Designing an antibody against an Erythrobacteraceae integron protein

Target sequence: MLASVWALALMAGPTTEAVPGNVPMVGRDGPEADACGGIGRVSGLYSPTGEAFLSVREEHDEYARETDRLPQGTLVWLCDAVEEWQGIVYASGEFQELGDCRVSSPVAVPEPYSGPCKSGWVLARNLQLVGG

Starting antibody Fv, numbered sequentially along each chain: VH: EVQLLESGGGLVQPGGSLRLSCAASGFRRSTLLESWVRQAPGKGLEWVSAIQWLNETIYYADSVKGRFTISRDNSKNTLYLQMNSLRAEDTAVYYCAKNSNRREYWGQGTLVTVSS VL: DIQMTQSPSSLSASVGDRVTITCRASQSVGGLLNWYQQKPGKAPKLLIYATSILASGVPSRFSGSGSGTDFTLTISSLQPEDFATYYCQQVYNDDPWTFGQGTKVEIK

Backbone model:
């Protein structure tokens, strides 16, 4: 009875928050390490017409909903990984830069990202490591 | 304790070859970047080559493209630099460096001298 | 290649001094600029990456700033262990990643 009510409530609600497992985790390297392990730059995009973007997706799946598009050169925090997918955290705004996303210090236990920046999943092959 | 140890340096004539090795121990977590950096005696640092774990991409400085080859053997936890067609300007201390767990670790370097 | 030029080539300072070192790129490198410290006979040590982010374990007296082509490393209160040579490095392009020529900080 209680399990059925909880299941119906979760299934009936609109998709508003990321489902557990969709949001990149931070803190996987333990409480002595920064919450996100590195810094990446969007790279390897090519468009002869001048506009190529790296799709940010809500899940680590190529058919998942695209939530954002990042131009070449965008800096991102590298926080999680599943196979060829990189879980990233990044600032929003007109002039993208590596913002204070509250991931450059430790967290006590691994947790889904919940800070002030945006998060999502991108293909790792379009990221260049620029800081560790 | 994390340790990197370079080996394979020595005296070689111009046009010769050497293979440098960088043996790693004490790493408990993934390495994100593995690289070679050199320093000619009394001079500054010069980046040579790297392998990026994130996208498995290999990079070379223009001064060594076509002559040097970076590789690794994960079963031995060892990074290599094959240096062919060596020139006098390749004379330097060669450092390996690895980025792991938000830290960058360096070996103590191995000297390569290219002289007739 | 992107050329990196540091200023000054060397400087003399006393413990407790504020020290400023600059690095200029021949073209924009965005914010993709690292700083290294090297002591004689030792391997380099990463201090700062992405212009202003301290590497793990680096004291807070070190700071970095700048954008585009002009970057600054600042030591707010120089300590005895800070006498060394400092290098900037750009990591903007896929390759090559070039270093500045270095700045030697000596005891006055």
């Amino acid at each position: 009875m209680l399990a059925s009510v909880w299941a119906l409530a979760l299934m009936a609600g609109p998709t508003t928050e990321a489902v557990p497992g969709n949001v990149p985790m931070v803190g996987r390297d333990g409480p002595e390490a920064d919450a996100c392990g590195g810094i990446g730059r969007v790279s390897g995009l090519y468009s002869p017409t001048g506009e190529a973007f790296l799709s940010v997706r809500e899940e680590h799946d190529e058919y998942a909903r695209e939530t954002d598009r990042l131009p070449q050169g965008t800096l991102v925090w590298l926080c999680d990984a599943v196979e060829e997918w990189q879980g990233i955290v990044y600032a929003s705004g007109e002039f993208q830069e590596l913002g204070d996303c509250r991931v450059s210090s430790p967290v006590a236990v691994p947790e889904p990202y919940s800070g002030p920046c945006k998060s999502g999943w991108v293909l790792a092959r379009n990221l260049q490591l620029v800081g560790g | 304790e994390v340790q990197l140890l370079e080996s394979g340096g020595g005296l070689v004539q111009p046009g010769g070859s050497l293979r440098l090795s960088c043996a790693a121990s004490g790493f408990r977590r993934s390495t994100l970047l593995e690289s070679w950096v050199r320093q000619a005696p009394g001079k500054g640092l010069e980046w040579v080559s790297a392998i990026q774990w994130l996208n498995e991409t290999i990079y070379y400085a223009d001064s060594v493209k076509g002559r040097f080859t970076i590789s690794r053997d994960n079963s031995k936890n060892t990074l290599y630099l094959q240096m062919n067609s060596l020139r006098a300007e390749d004379t330097a201390v060669y450092y390996c460096a690895k980025n792991s767990n938000r830290r960058e670790y360096w070996g103590q370097g191995t000297l390569v001298t290219v002289s007739s | 290649d992107i050329q990196m030029t540091q200023s000054p080539s060397s400087l003399s300072a006393s413990v407790g001094d504020r020290v400023t070192i600059t690095c200029r790129a021949s073209q924009s490198v965005g914010g993709l600029l690292n700083w290294y410290q090297q002591k004689p006979g030792k391997a380099p040590k990463l201090l700062i990456y992405a212009t202003s982010i301290l590497a793990s374990g680096v004291p807070s007296r070190f700071s970095g700033s700048g954008s585009g082509t002009d970057f600054t490393l600042t030591i707010s209160s120089l300590q005895p262990e800070d006498f060394a040579t400092y290098y900037c490095q750009q990591v903007y392009n896929d390759d090559p990643w070039t270093f500045g020529q270095g700045t030697k900080v000596e005891i006055k």

All structures and binding effects here are computed estimates, untested by experiment.

Round 1. The substitutions are heavy-chain Arg29Ile + Arg102Lys. Arg29 (CDR-H1) rests against target Asp29, and Arg102 (CDR-H3) forms a salt bridge with target Asp34. With this pair, the predicted interaction is undermined. The variant has no reliable pose, so a weaker grip on these acidic loop residues is only a guess.

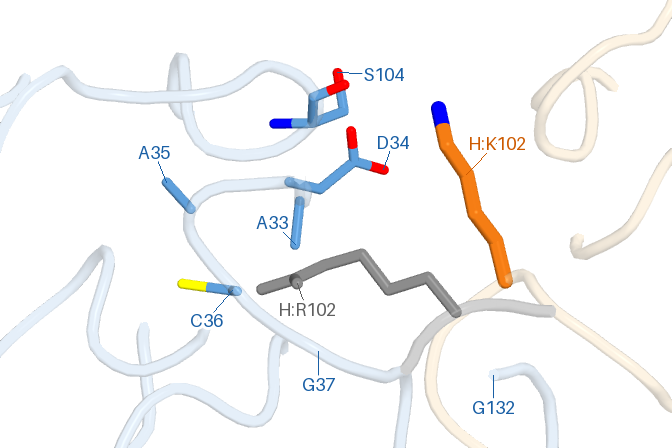
Heavy-chain Arg102Lys, overlaid on the earlier pose near target Asp34, with the old side chain gray, the new orange and target residues blue. Throughout, dashed lines are the polar contacts of just the one model drawn; the discussion ignores those that don't recur across predictions.

Round 2. Next is heavy-chain Leu32Gln + Leu33Phe + Asn55Trp. In CDR-H1, Leu32 grazes target Leu129 and Leu33 leans on it, while Asn55 (CDR-H2) hydrogen-bonds to the target's Leu127 backbone. The computed verdict is detrimental. No dependable pose emerges, though the large rings may crowd this patch.

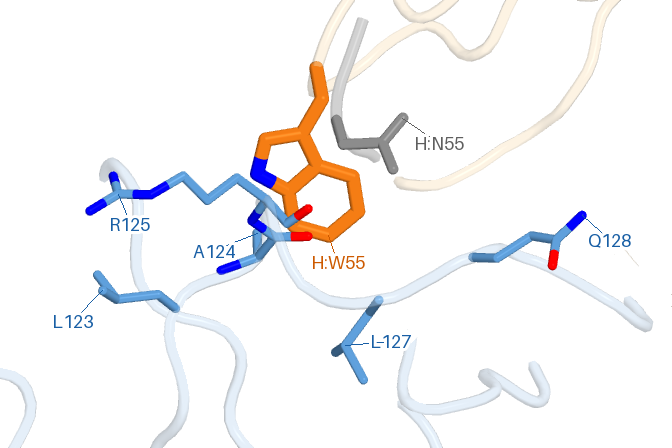
Heavy-chain Asn55Trp, overlaid on the earlier pose near target Arg125 and Leu127.

Round 3. Light-chain Gly31Ile changes a CDR-L1 residue with no steady target contact. Predicted recognition of the target improves greatly. Ile31 settles against target Leu75, probably burying hydrophobic surface that glycine leaves open. This becomes the working design.

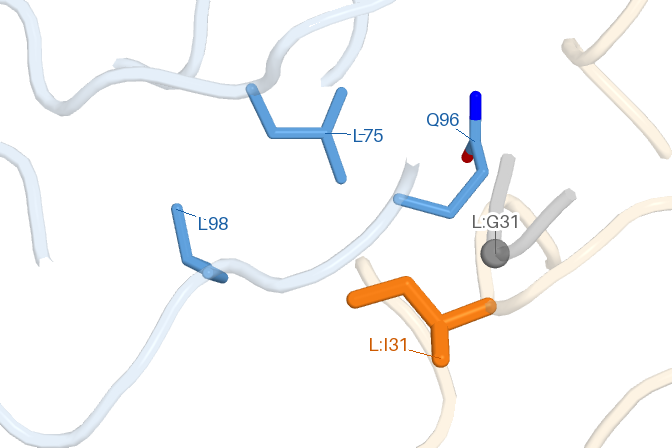
Light-chain Gly31Ile beside target Leu75 and Leu98.

Round 4. Light-chain Asp94Pro replaces a CDR-L3 residue that forms a salt bridge with target Arg41. The prediction is essentially no change in binding. Pro94 meets target Gln128, and heavy-chain Tyr59 gains a hydrogen bond to it, perhaps offsetting the lost bridge. The substitution is set aside.

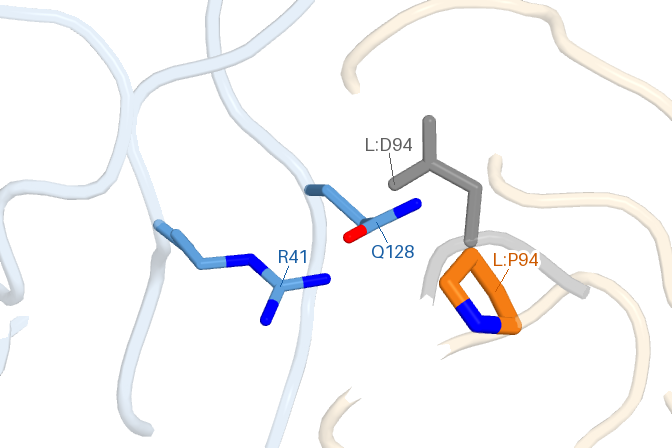
Light-chain Asp94Pro with target Arg41 and Gln128.

Round 5. Heavy-chain Leu33Ile + Leu54Arg joins light-chain Tyr92Leu. Leu33 touches target Leu129, Leu54 (CDR-H2) nestles among target Ala124, Leu127 and Leu129, and the Tyr92 backbone (CDR-L3) hydrogen-bonds to target Arg41. Modeled affinity falls far below the working design's. Ile33 keeps its contact, but Arg54 leaves the leucines to hydrogen-bond around target Gln86, and Leu92 loses the Arg41 bond. Either loss could contribute.

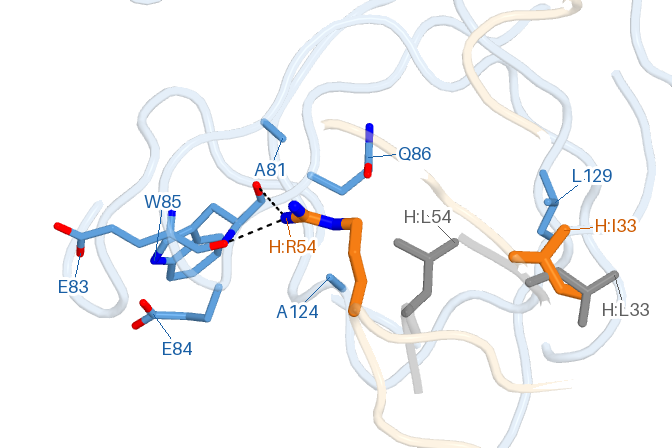
Heavy-chain Leu54Arg + Leu33Ile with target Gln86, Ala124 and Leu129.

Round 6. Heavy-chain Gln52Leu comes with light-chain Val91Phe + Asn93Trp. Gln52 (CDR-H2) hydrogen-bonds to the target's Leu129 backbone, while in CDR-L3, Val91 touches target Val130 and Asn93 brushes target Arg41. The resulting binder is predicted to be much looser than the working design. Its pose is uncertain, but leucine's side chain cannot make that hydrogen bond, which may matter.

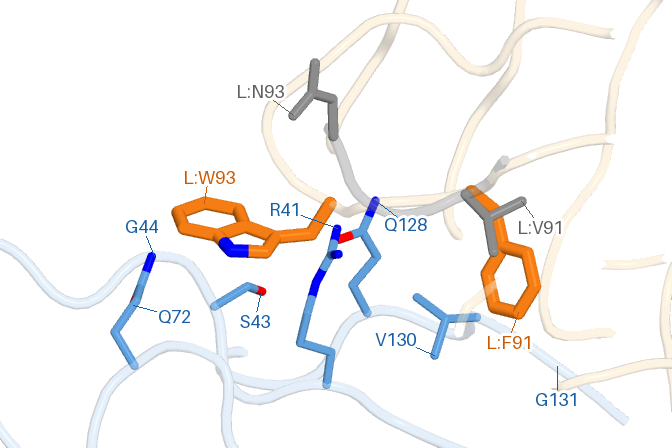
Light-chain Asn93Trp + Val91Phe, overlaid on the earlier pose near target Arg41 and Val130.

Round 7. This round combines heavy-chain Leu54Met + Tyr59Ser with light-chain Val91Tyr. Leu54 lies against target Ala124, Leu127 and Leu129, Tyr59 (CDR-H2) skims target Gln128, and Val91 meets target Val130. The modeled interaction is largely undisturbed. Flexible, nonpolar Met54 keeps leucine's partners and reaches target Leu78, Tyr91 hydrogen-bonds to the target's Val130 backbone, and Ser59 loses touch. The added contacts bring no net gain, and the working design stays.

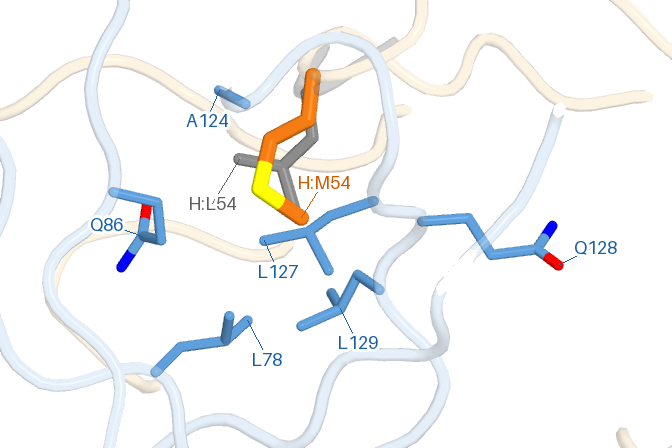
Heavy-chain Leu54Met among target Leu78, Ala124, Leu127 and Leu129.

Round 8. Heavy-chain Arg29Phe + Asn99Lys accompanies light-chain Asp94Pro. Arg29 and Asp94 form salt bridges with target Asp29 and Arg41 respectively, and Asn99 (CDR-H3) touches target Leu129. The predicted effect is beneficial. Lys99 hydrogen-bonds to the target's Gly37 backbone and reaches its Gly132, Pro94 meets target Gln128, and Phe29 makes no steady contact. Since Asp94Pro alone is neutral, lysine's longer reach is a plausible explanation, though it is never isolated. All three are carried forward.

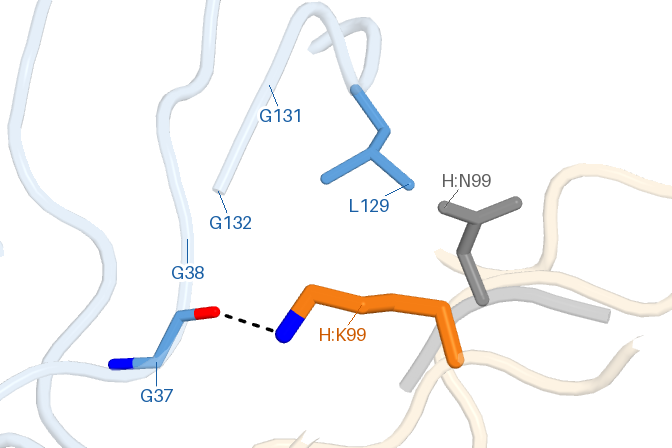
Heavy-chain Asn99Lys with target Gly37, Leu129 and Gly132.

Round 9. Heavy-chain Leu54Tyr is tried with light-chain Leu32Arg + Tyr92Glu. Leu54 contacts target Leu78, Leu127 and Leu129, Leu32 (CDR-L1) covers target Leu75 and Val130, and the Tyr92 backbone holds target Arg41. Recognition is expected to deteriorate sharply. The pose shifts, and Tyr54 leaves the leucines for target Glu83. Arg32 and Glu92 form salt bridges with target Glu97 and Arg41 respectively, but Arg32 also sits near Arg41's like charge. The new bridges apparently cannot offset repulsion and lost hydrophobic packing.

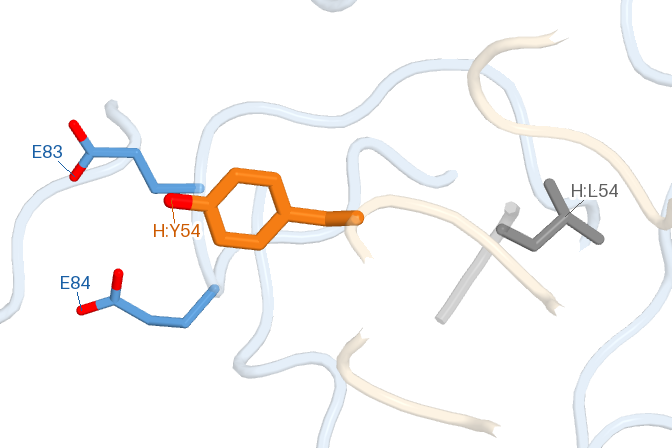
Heavy-chain Leu54Tyr near target Glu83 and Glu84, with the old binder overlaid on the new pose.

Round 10. Heavy-chain Leu32Asp is combined with light-chain Ile53Tyr + Tyr92Pro. Leu32 rests on target Leu129, Ile53 (CDR-L2) on target Trp77, and Tyr92 bonds through its backbone to target Arg41. The prediction is a worse binder. Pro92 keeps that bond and Tyr53 adds target Leu98 and Ser104, but Asp32 and neighboring heavy-chain Leu33 both let go of Leu129. A charge likely suits that nonpolar spot poorly.

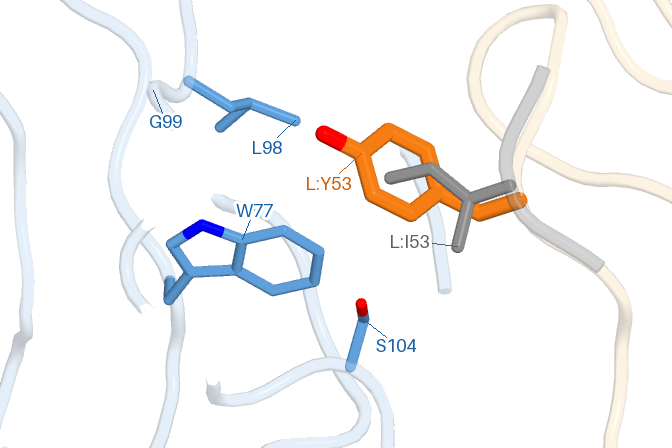
Light-chain Ile53Tyr with target Trp77, Leu98 and Ser104.

Round 11. Heavy-chain Asn55Tyr alters a residue lying against target Arg125. Computed affinity decreases relative to the working design. Tyr55 still touches Arg125, but heavy-chain Lys99 loses its hydrogen bond to target Gly37. The ring may nudge the interface out of position, which would also fit the tryptophan in round 2.

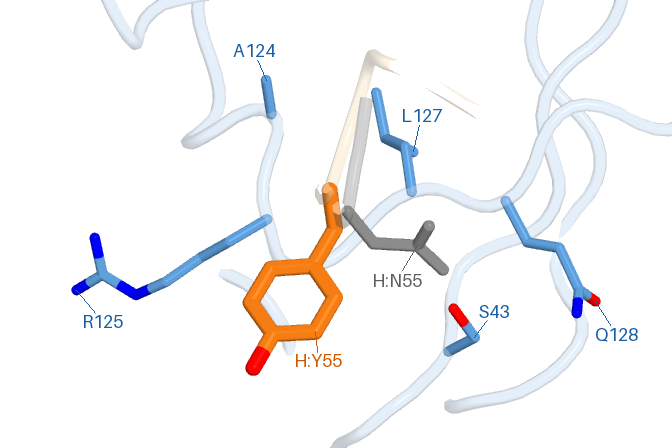
Heavy-chain Asn55Tyr beside target Arg125 and Leu127.

Round 12. Heavy-chain Ser30Arg + Thr57Glu changes residues in CDR-H1 and CDR-H2 that have no steady target contact. This binder is predicted to be tighter than the working design. Arg30 reaches target Ala81, and Glu57 hydrogen-bonds to target Gln128. The longer side chains seem to span gaps the short ones cannot, though their shares are unknown. Both are kept.

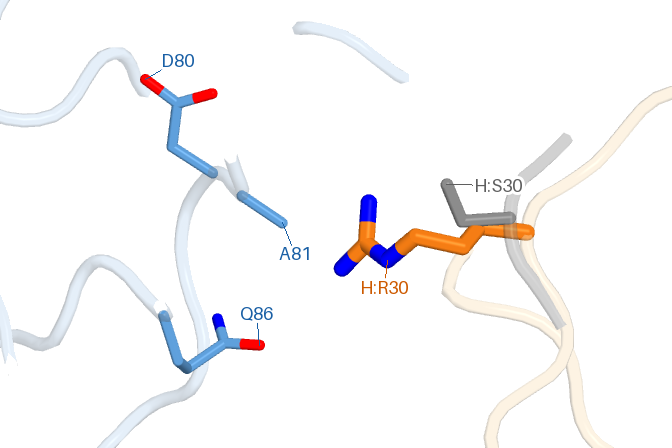
Heavy-chain Ser30Arg near target Asp80, Ala81 and Gln86.

Round 13. In heavy-chain Leu32Ala + Ser100Arg, the outgoing Leu32 sits against target Leu129, and Ser100 (CDR-H3) grazes target Gly37. The predicted interaction is severely undermined. Arg100 gains a salt bridge with target Asp29, but Ala32 hardly reaches Leu129, and heavy-chain Lys99 loses its hold on both Gly37 and Leu129. Those losses probably outweigh the bridge.

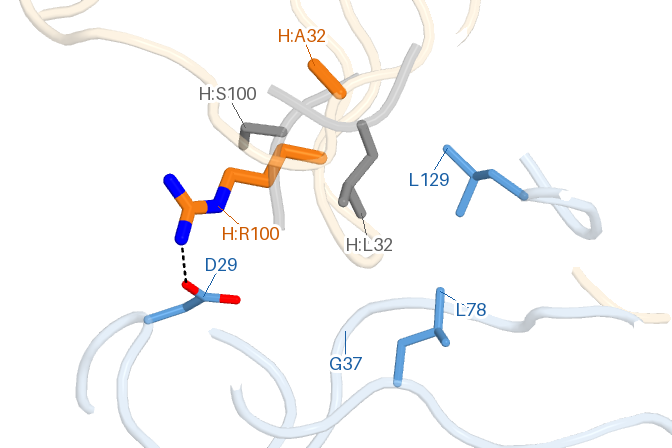
Heavy-chain Leu32Ala + Ser100Arg with target Asp29, Gly37 and Leu129.

Round 14. Next comes heavy-chain Gln52Asp + Arg102Gly. Gln52 touches target Gln128 and hydrogen-bonds to the target's Leu129 backbone, while Arg102 now forms a salt bridge with target Glu32. The computed verdict is roughly inconsequential. Asp52 preserves the Leu129 bond, and Gly102 makes a backbone hydrogen bond with target Gly37, perhaps compensating for the bridge. Neither is adopted.

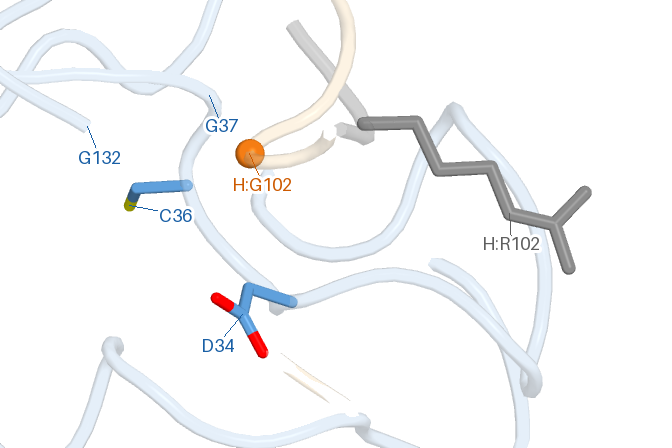
Heavy-chain Arg102Gly near target Asp34 and Gly37, with the old binder overlaid on the new pose.

Round 15. Heavy-chain Arg103Gln is paired with light-chain Leu32Ile. Arg103 (CDR-H3) brushes target Glu32, and Leu32 covers target Leu75 and Val130. Recognition is expected to deteriorate. Ile32 keeps both partners and Gln103 makes no steady contact, so the contacts explain little. Losing a positive charge near the target's acidic loop may contribute.

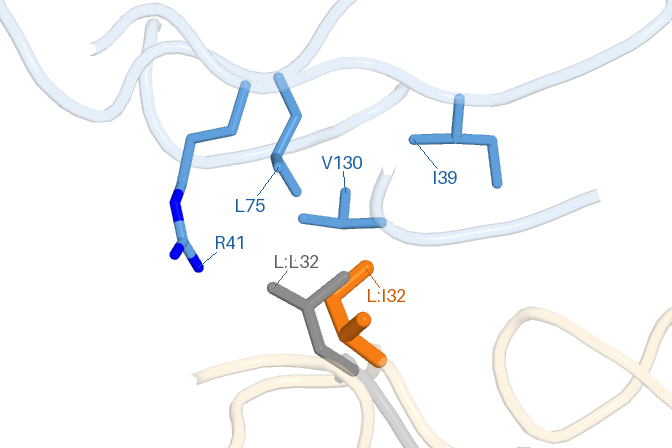
Light-chain Leu32Ile with target Leu75 and Val130.

The best design is the one from round 12, predicted to bind far better than the start. It carries heavy-chain Arg29Phe + Ser30Arg + Thr57Glu + Asn99Lys and light-chain Gly31Ile + Asp94Pro.

Final sequence: VH: EVQLLESGGGLVQPGGSLRLSCAASGFRFRTLLESWVRQAPGKGLEWVSAIQWLNEEIYYADSVKGRFTISRDNSKNTLYLQMNSLRAEDTAVYYCAKKSNRREYWGQGTLVTVSS VL: DIQMTQSPSSLSASVGDRVTITCRASQSVGILLNWYQQKPGKAPKLLIYATSILASGVPSRFSGSGSGTDFTLTISSLQPEDFATYYCQQVYNPDPWTFGQGTKVEIK

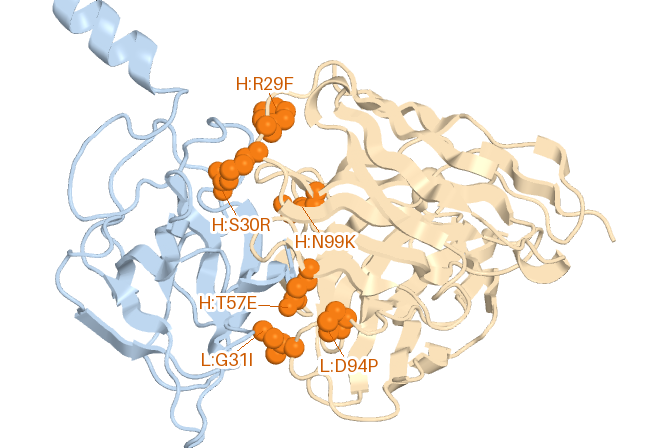
The final complex, with the target pale blue, the binder pale orange and side chains that differ from the start as orange spheres.

The predictions favor nonpolar cover for two target patches. Light-chain Ile31, the clearest single gain, works with Leu32 and Val91 over target Leu75 and Val130, with light-chain Tyr49 and Ile53 on nearby target Trp77. Heavy-chain Leu32, Leu33 and Leu54 cover target Leu78, Leu127 and Leu129, and methionine appears acceptable at 54.

Around these patches, they favor hydrogen-bonding side chains: heavy-chain Gln52 and compact Asn55 for the target's Leu129 and Leu127 backbone, Glu57 and Tyr59 for target Gln128, and long Lys99 for target Gly37. Heavy-chain Arg30 extends the rim to target Ala81, and the light-chain Tyr92 backbone holds target Arg41.

The models argue against aromatic rings at heavy-chain 55 and, less firmly because these substitutions come in groups, against arginine or tyrosine at heavy-chain 54, small or polar residues at heavy-chain 32, and positive charge at light-chain 32. Salt bridges appear replaceable here, and a poor trade for hydrophobic contact.